# Designing a minibinder for a Jannaschia DUF6455 protein

The target is a DUF6455 domain-containing protein from Jannaschia.

Target sequence: MSRPHPMGDTRTHLMLFRTMAAQTGADTLRAFEEGTLDADGWVDAVERCRDCRWVEGCQRFLARPAEGRKAVPQDCANADLLREIVLPG

Starting binder: DEESLRRYEDVMKVLKEMISKNEQKSKYGKGEGSEEIKKELKEFKILLKRLKELYKEEKKKLKNQ

A model of the two together, with the target as the first chain:
């Protein structure tokens, strides 16, 4: 059955967000410790990812092999958050 | 609001599952990815604890409407 925009499931998008953070070097644990990311912000990030219309692009980006950290993709629903975490200040 | 409760609950359920799985891996946990698993466990446990607190607070707000 078709729907306007089915939200992605929470487990899948939590894993996608985690993987994106890891590959871009966004240390979310450090952000928690510093107070720039809290639990509500984490849930918001997962929710934004669940609503994302760029899921196939995200999966292709994450599947691309890389030797070092990847730059945060502009099309990621959490791009602004991840860039903030990646930058030390 | 009730949307926030659902979102917290969904994430907490996934975190509990991932913590359980990662604790099993940590017990075997010599070799590949052991430090990454420990870091992930720490983050998820902190997140779960904070979400339980937010959930209780939001539930109180809804009861007082």
């Amino acid at each position: 059955m078709s729907r306007p925009h089915p939200m992605g499931d929470t487990r899948t998008h939590l894993m996608l967000f985690r993987t994106m953070a890891a590959q871009t070097g966004a240390d979310t644990l450090r952000a928690f410790e510093e107070g720039t990311l809290d639990a509500d912000g984490w849930v918001d990030a997962v929710e934004r990812c669940r609503d994302c219309r760029w899921v196939e692009g995200c999966q292709r980006f994450l599947a691309r092999p890389a030797e070092g950290r990847k730059a945060v993709p502009q099309d990621c629903a959490n791009a602004d958050l991840l860039r903030e975490i990646v930058l030390p200040g | 609001d009730e949307e926030s409760l659902r979102r917290y609950e969904d994430v907490m359920k996934v975190l509990k599952e991932m913590i359980s799985k990662n604790e099993q891996k940590s017990k075997y946990g010599k070799g590949e990815g052991s430090e990454e698993i420990k870091k992930e466990l720490k983050e998820f446990k902190i997140l779960l604890k904070r979400l339980k607190e937010l959930y209780k607070e939001e539930k109180k707000k809804l009861k007082n409407q």

All structures and binding outcomes here are computed predictions, with no experimental support.

## Trial 1: Tyr8→Ile, Leu47→Gln

With Tyr8→Ile in binder helix 1 and Leu47→Gln in helix 2, predicted affinity holds steady. Ile8 gives up tyrosine's hydrogen bond to target Asp40 and only grazes target Val43. Gln47 still lies against target Phe32 and Trp42 but leaves Ala39. A new hydrogen bond from binder Arg50 to the backbone of target Phe32 may compensate. The starting design remains the running best.

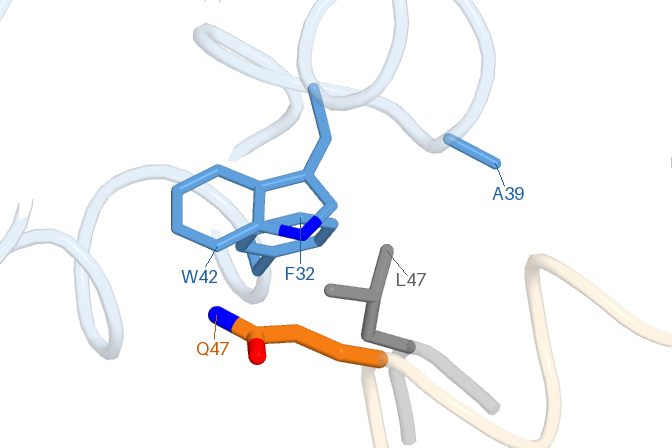
Leu47→Gln beside target Phe32, Ala39 and Trp42, with the old side chain gray, the new one orange and target residues blue. The close-ups each come from a single predicted structure, whose polar contacts are dashed; some don't hold up in repeat predictions, and the text doesn't count them.

## Trial 2: Glu17→Gln, Glu43→Asp, Arg50→Gln

Glu17→Gln, Glu43→Asp and Arg50→Gln together decrease predicted affinity sharply, leaving no reliable bound structure. In the running best, binder Glu17 forms a salt bridge with target Arg11, which neutral glutamine cannot do. Binder Glu43 hydrogen-bonds to target Thr28 and Trp42, possibly beyond aspartate's reach. Binder Arg50 only brushes the target. The edits are dropped.

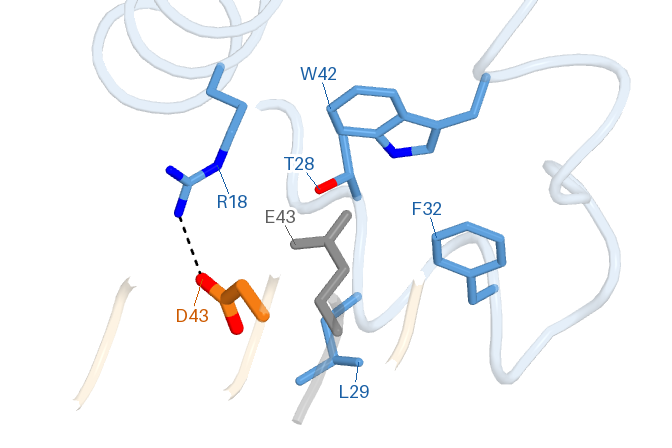
Glu43→Asp with target Arg18, Thr28, Leu29, Phe32 and Trp42.

## Trial 3: Arg7→Ser, Glu40→Asp, Phe44→Arg

After Arg7→Ser, Glu40→Asp and Phe44→Arg, predicted affinity decreases steeply and the binder's placement becomes uncertain. The original Arg7 rests against target Glu47, while binder Glu40 pairs with target Arg18. Binder Phe44 covers target Arg18 and Trp42, so arginine here could bring like charges together. None is kept.

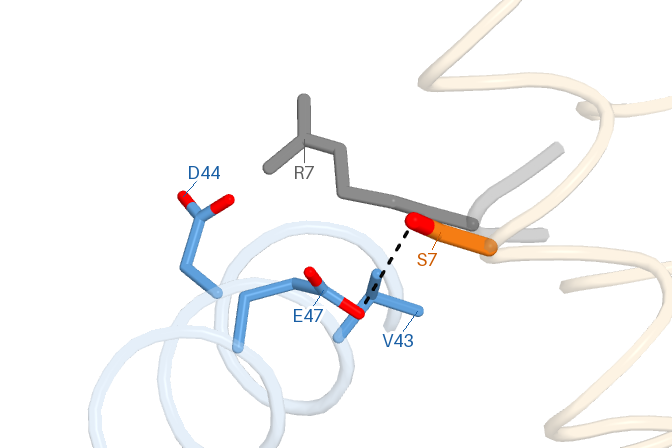
Arg7→Ser near target Val43, Asp44 and Glu47.

## Trial 4: Arg50→Phe, Leu54→Glu

The helix 2 edits Arg50→Phe and Leu54→Glu bring a large decrease in predicted affinity, with no dependable complex. Binder Leu54 had rested on target Ala39, which Arg50 only skimmed. Glutamate may be unwelcome on this nonpolar spot next to target Asp40. The running best stands.

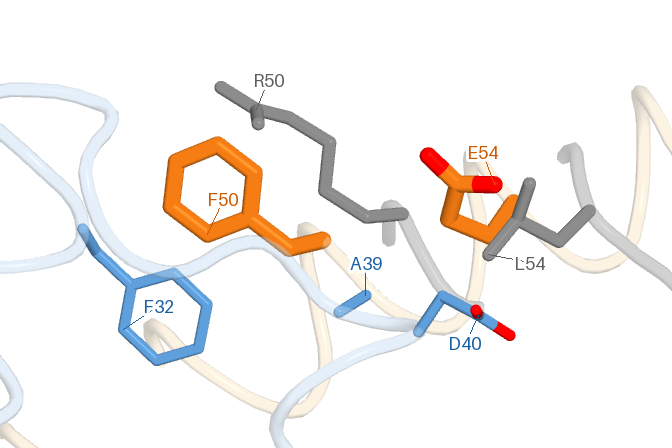
Leu54→Glu and Arg50→Phe near target Phe32, Ala39 and Asp40.

## Trial 5: Leu15→His, Glu17→Asp, Glu40→Ser

With Leu15→His, Glu17→Asp and Glu40→Ser, predicted affinity decreases greatly. Binder Asp17 preserves the salt bridge to target Arg11, but Ser40 trades glutamate's packing and salt bridge with target Arg18 for a hydrogen bond. His15 gains a hydrogen bond to target Trp42, while binder Glu43 and Phe44 lose their hydrogen bond and packing there, respectively. The new contact may displace better ones, and the set is discarded.

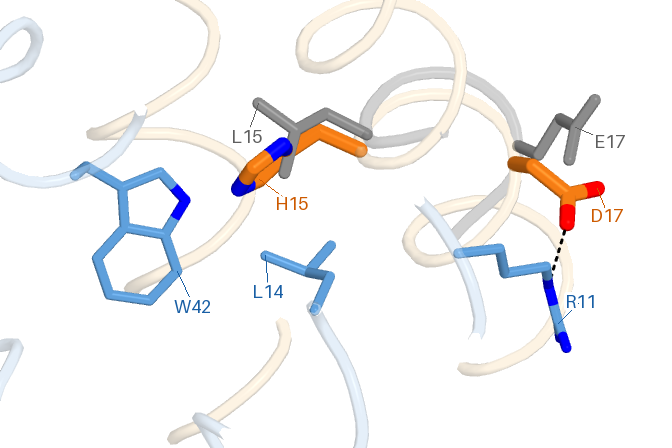
Leu15→His and Glu17→Asp with target Arg11, Leu14 and Trp42.

## Trial 6: Glu43→Ser, Ile46→Met, Leu47→Gln

Combining Glu43→Ser, Ile46→Met and Leu47→Gln in helix 2 decreases predicted affinity markedly, and no convincing bound arrangement emerges. Binder Gln47 was tolerated in trial 1, and Ile46 had little contact to lose. Suspicion falls on Ser43, probably too short to span target Thr28 and Trp42. The running best is unchanged.

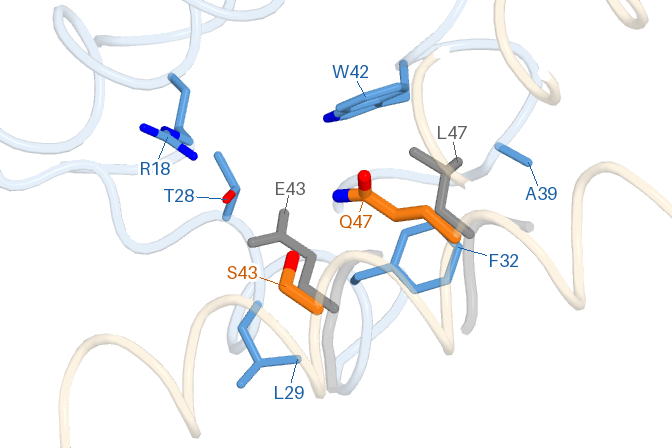
Glu43→Ser and Leu47→Gln with target Arg18, Thr28, Leu29, Phe32, Ala39 and Trp42.

## Trial 7: Leu15→Tyr, Lys21→Arg, Leu54→Val

Leu15→Tyr, Lys21→Arg and Leu54→Val produce a steep decrease in predicted affinity, without a trustworthy complex. Tyrosine might crowd the space where binder Leu15 grazed target Leu14. Arg21 retains a positive charge at a position near target Arg11, and Val54 has less reach toward target Ala39. All are set aside.

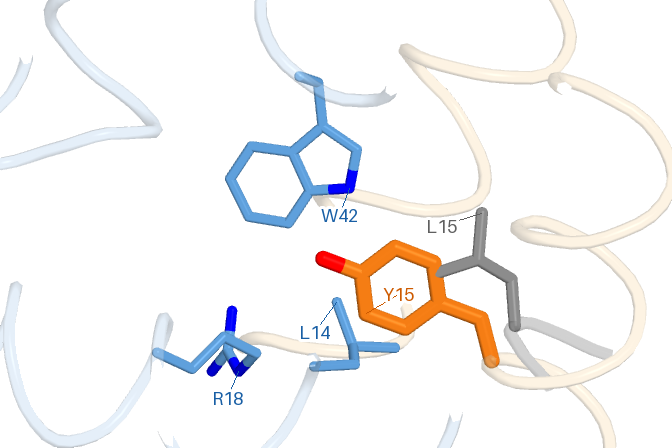
Leu15→Tyr near target Leu14, Arg18 and Trp42.

## Trial 8: Tyr8→Phe, Lys39→Asn

With Tyr8→Phe and Lys39→Asn, predicted affinity decreases. Binder Phe8 still covers target Val43 but lacks the hydroxyl that bonded to target Asp40. In helix 2, Asn39 loses lysine's salt bridge to target Asp27 and most of its contact with Leu29. Since trial 1 tolerated losing the hydroxyl, the lysine may matter more. Neither edit stays.

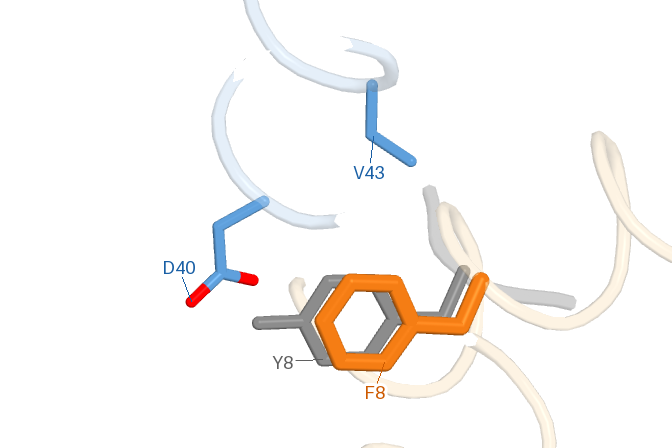
Tyr8→Phe beside target Asp40 and Val43.

## Trial 9: Asn22→Asp, Glu40→Gln

Asn22→Asp and Glu40→Gln leave predicted affinity essentially unchanged. Binder position 22, in helix 1, has no lasting target contact either way. Gln40 still lies along target Arg18, with a hydrogen bond replacing the salt bridge, suggesting that length and polarity can suffice here. The starting design remains the running best.

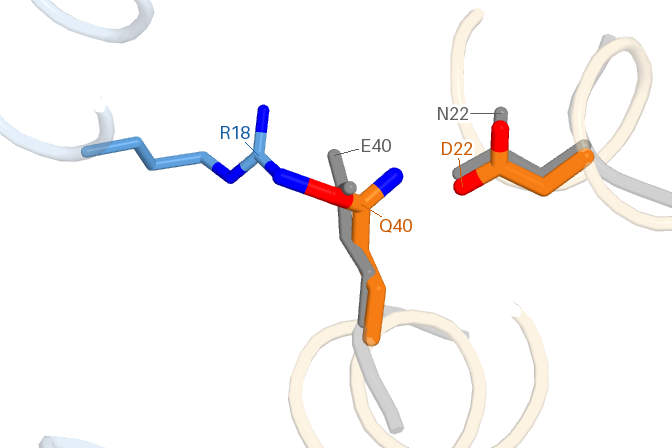
Glu40→Gln and Asn22→Asp, shown with target Arg18.

## Trial 10: Leu15→Gln, Lys39→Ile

For Leu15→Gln with Lys39→Ile, predicted affinity decreases substantially. Binder Gln15 settles against target Leu14, but Ile39 abandons lysine's contacts with target Asp27 and Leu29. Binder Glu43 also loses its hydrogen bond to target Trp42, and Phe44 its packing there, hinting that helix 2 loosens. The pair is dropped.

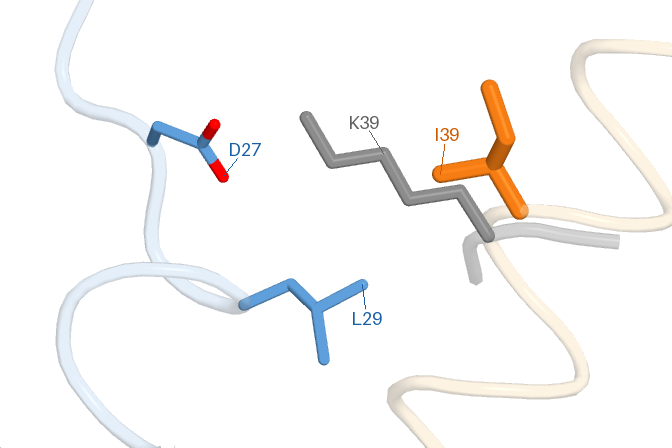
Lys39→Ile near target Asp27 and Leu29.

## Trial 11: Leu47→Arg, Leu51→Ala

Leu47→Arg and Leu51→Ala decrease predicted affinity heavily, leaving the binding mode unresolved. These helix 2 leucines of the binder had covered target Phe32, Ala39, Trp42 and Val43. Placing a charge on that hydrophobic patch while shrinking its cover is plausibly costly. Both leucines stay.

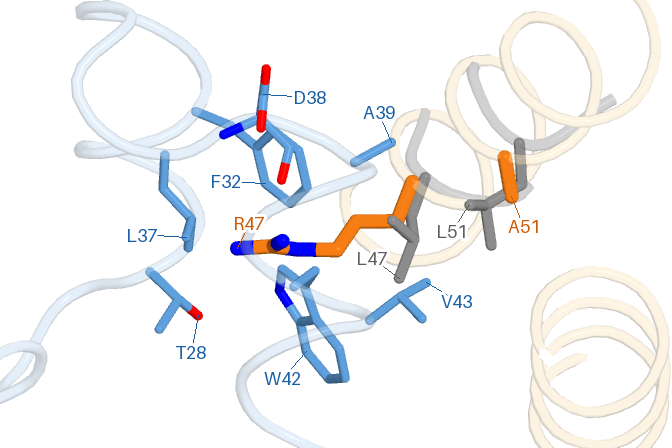
Leu47→Arg and Leu51→Ala, laid onto the earlier design's pose, with target Thr28, Phe32, Ala39, Trp42, Val43 and neighbours.

## Trial 12: Val14→Thr, Ile46→Phe, Leu54→Met

With Val14→Thr, Ile46→Phe and Leu54→Met comes a decrease in predicted affinity. In binder helix 1, the more polar Thr14 keeps valine's contacts with target Thr10 and Arg11 but leaves Leu14. Binder Phe46 reaches target Phe32, and Met54 extends to target Asp40. These gains apparently fail to offset the losses, which include binder Phe44's packing on target Trp42. Nothing carries forward.

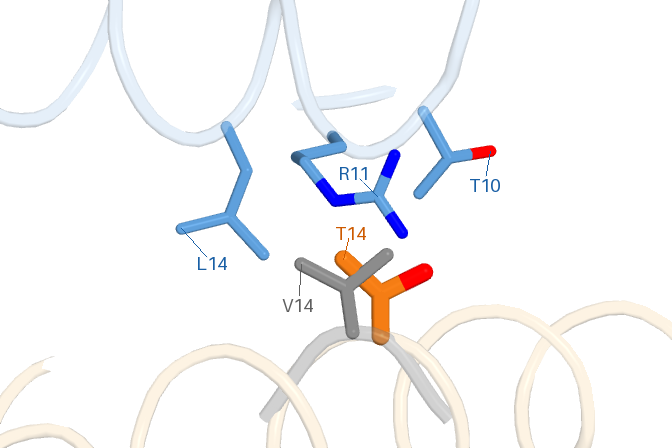
Val14→Thr with target Thr10, Arg11 and Leu14.

## Trial 13: Tyr8→Phe, Leu47→Phe

When Tyr8→Phe is paired with Leu47→Phe, predicted affinity decreases. Binder Phe8 again cannot hydrogen-bond to target Asp40. Phe47 keeps target Phe32 and Trp42 but swaps Ala39 for Thr28. Its bulk may shift helix 2, since binder Lys39 and Lys42 lose their salt bridges to target Asp27 and Glu33. The running best holds.

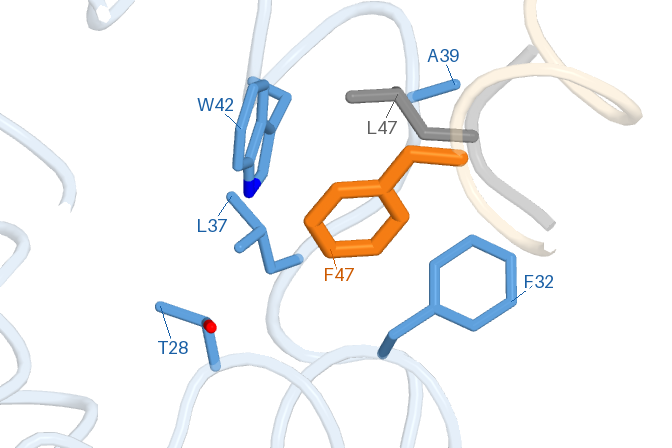
Leu47→Phe among target Thr28, Phe32, Leu37, Ala39 and Trp42.

## Trial 14: Arg7→Lys, Val11→Ile, Ile46→Met

With Arg7→Lys, Val11→Ile and Ile46→Met, predicted affinity increases. In binder helix 1, Lys7 stays against target Glu47 and adds Val43, while the larger Ile11 extends from target Val43 to Val46. Binder Met46 lies on target Phe32 and Glu33, where isoleucine only grazed Leu29. Broader packing from these conservative swaps probably helps, though their shares cannot be separated. This becomes the running best.

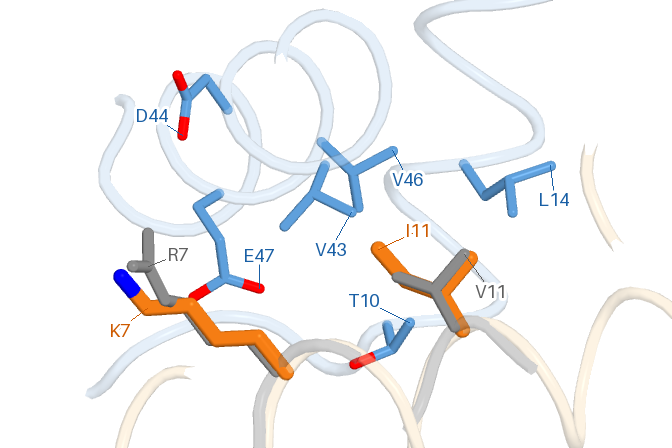
Val11→Ile and Arg7→Lys with target Thr10, Leu14, Val43, Asp44, Val46 and Glu47.

## Trial 15: Asn22→Asp, Ser26→Ile

Adding Asn22→Asp and Ser26→Ile in binder helix 1 increases predicted affinity. Neither position touches the target consistently before or after, and binder Phe44 loses its packing on target Arg18. The contacts do not explain this result. Both edits join the running best.

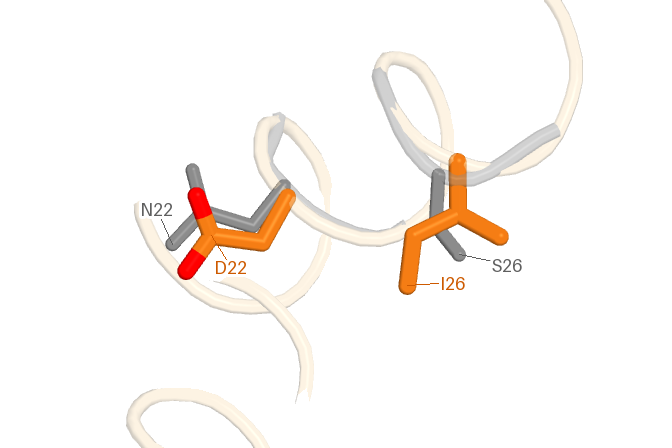
Asn22→Asp and Ser26→Ile, with no target residue close enough to draw.

## Trial 16: Glu17→Gln, Met18→Asp, Glu43→Tyr

Following Glu17→Gln, Met18→Asp and Glu43→Tyr, predicted affinity decreases sharply. Binder Gln17 reduces the salt bridge with target Arg11 to a hydrogen bond. Asp18 pairs with target Arg11 and Arg18 but forfeits methionine's packing on Leu14 and Met15. Tyr43 preserves the hydrogen bonds to target Thr28 and Trp42, yet binder Lys39 detaches. New charge pairs seem a poor substitute for the lost contacts, and the edits are discarded.

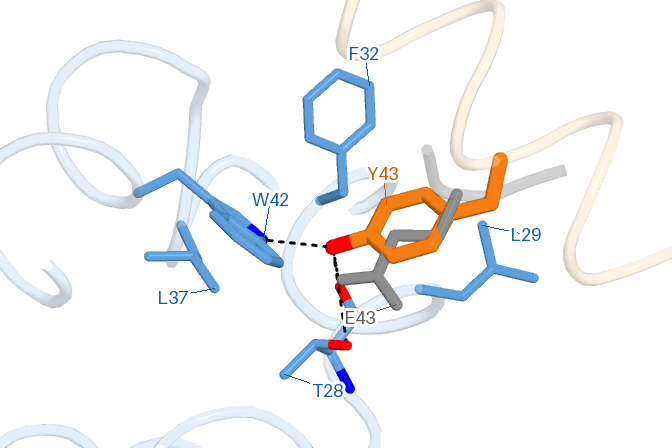
Glu43→Tyr with target Thr28, Leu29, Phe32, Leu37 and Trp42.

## Trial 17: Lys39→Gln, Lys42→Arg, Phe44→Leu

Lys39→Gln, Lys42→Arg and Phe44→Leu cause a large decrease in predicted affinity. Binder Gln39 and Arg42 both lose steady target contact, removing the lysines' salt bridges to target Asp27 and Glu33 and their packing on Leu29. Binder Leu44 touches target Arg18 instead of Trp42. This stretch of helix 2 appears to lose its anchoring, and the running best stands.

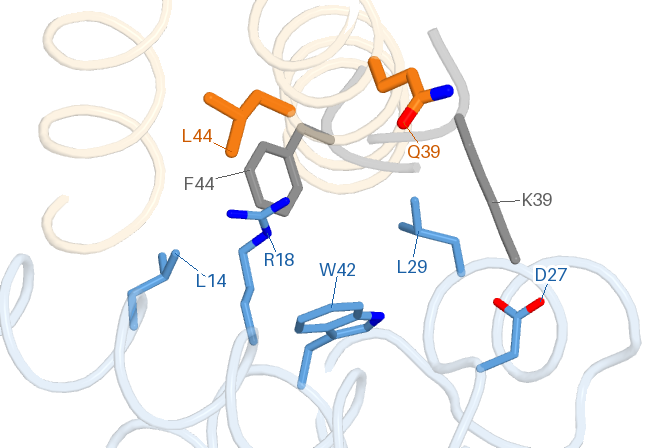
Phe44→Leu and Lys39→Gln with target Leu14, Arg18, Asp27, Leu29 and Trp42.

## Trial 18: Lys7→Ile, Glu36→Ala, Glu40→Gln

With Lys7→Ile, Glu36→Ala and Glu40→Gln, predicted affinity decreases. Binder Ile7 still touches target Glu47 but lacks a complementary charge and loses target Val43, while binder Tyr8 loses its hydrogen bond to target Asp40. Position 36 has no steady target contact, and Gln40 behaves as in trial 9, making Ile7 a plausible but unproven cause. None is retained.

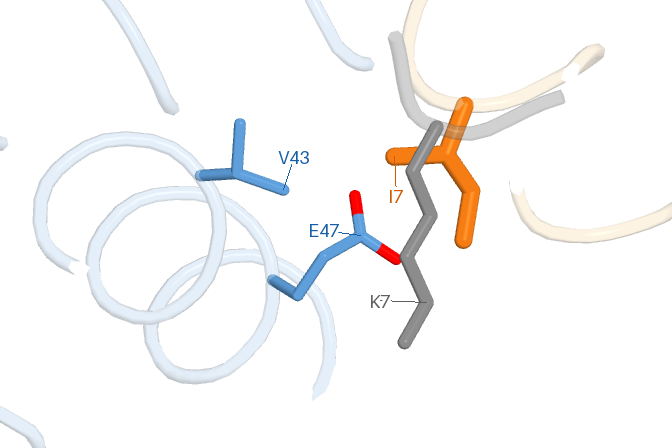
Lys7→Ile beside target Val43 and Glu47.

## The best design and what the target wants

The best design overall comes from trial 15, carrying Arg7→Lys, Val11→Ile, Asn22→Asp, Ser26→Ile and Ile46→Met.

Final binder: DEESLRKYEDIMKVLKEMISKDEQKIKYGKGEGSEEIKKELKEFKMLLKRLKELYKEEKKKLKNQ

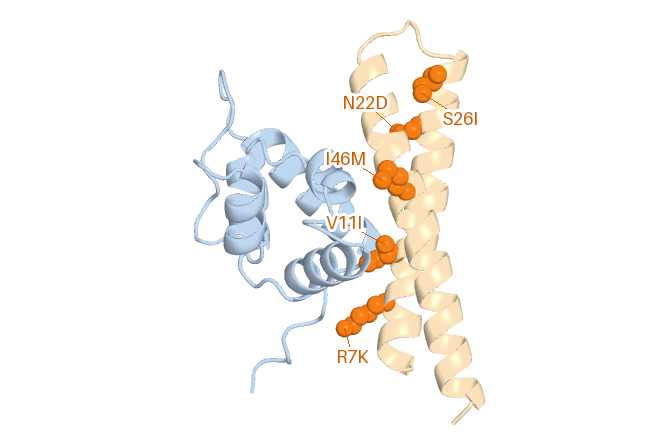
The final complex, with the target pale blue, the binder pale orange and side chains that differ from the start as orange spheres.

The predictions favor hydrophobic cover from both binder helices. In helix 1, Ile11 meets target Val43 and Val46, while Val14 and Met18 cover target Leu14. In helix 2, Phe44, Met46, Leu47 and Leu51 cover the patch formed by target Phe32, Ala39 and Trp42.

They also favor long, complementary side chains around this core: binder Lys7 by target Glu47, Glu17 by target Arg11, and Lys39 and Lys42 by target Asp27 and Glu33. Binder position 40 suits glutamate, or possibly glutamine, against target Arg18, and Glu43 has the reach to link target Thr28 and Trp42.

Because edits came in groups, the cautions are inferences. The predictions argue against shortening binder positions 40 or 43, replacing Lys39 or Leu15, and putting charges at positions 18, 44, 47 or 54.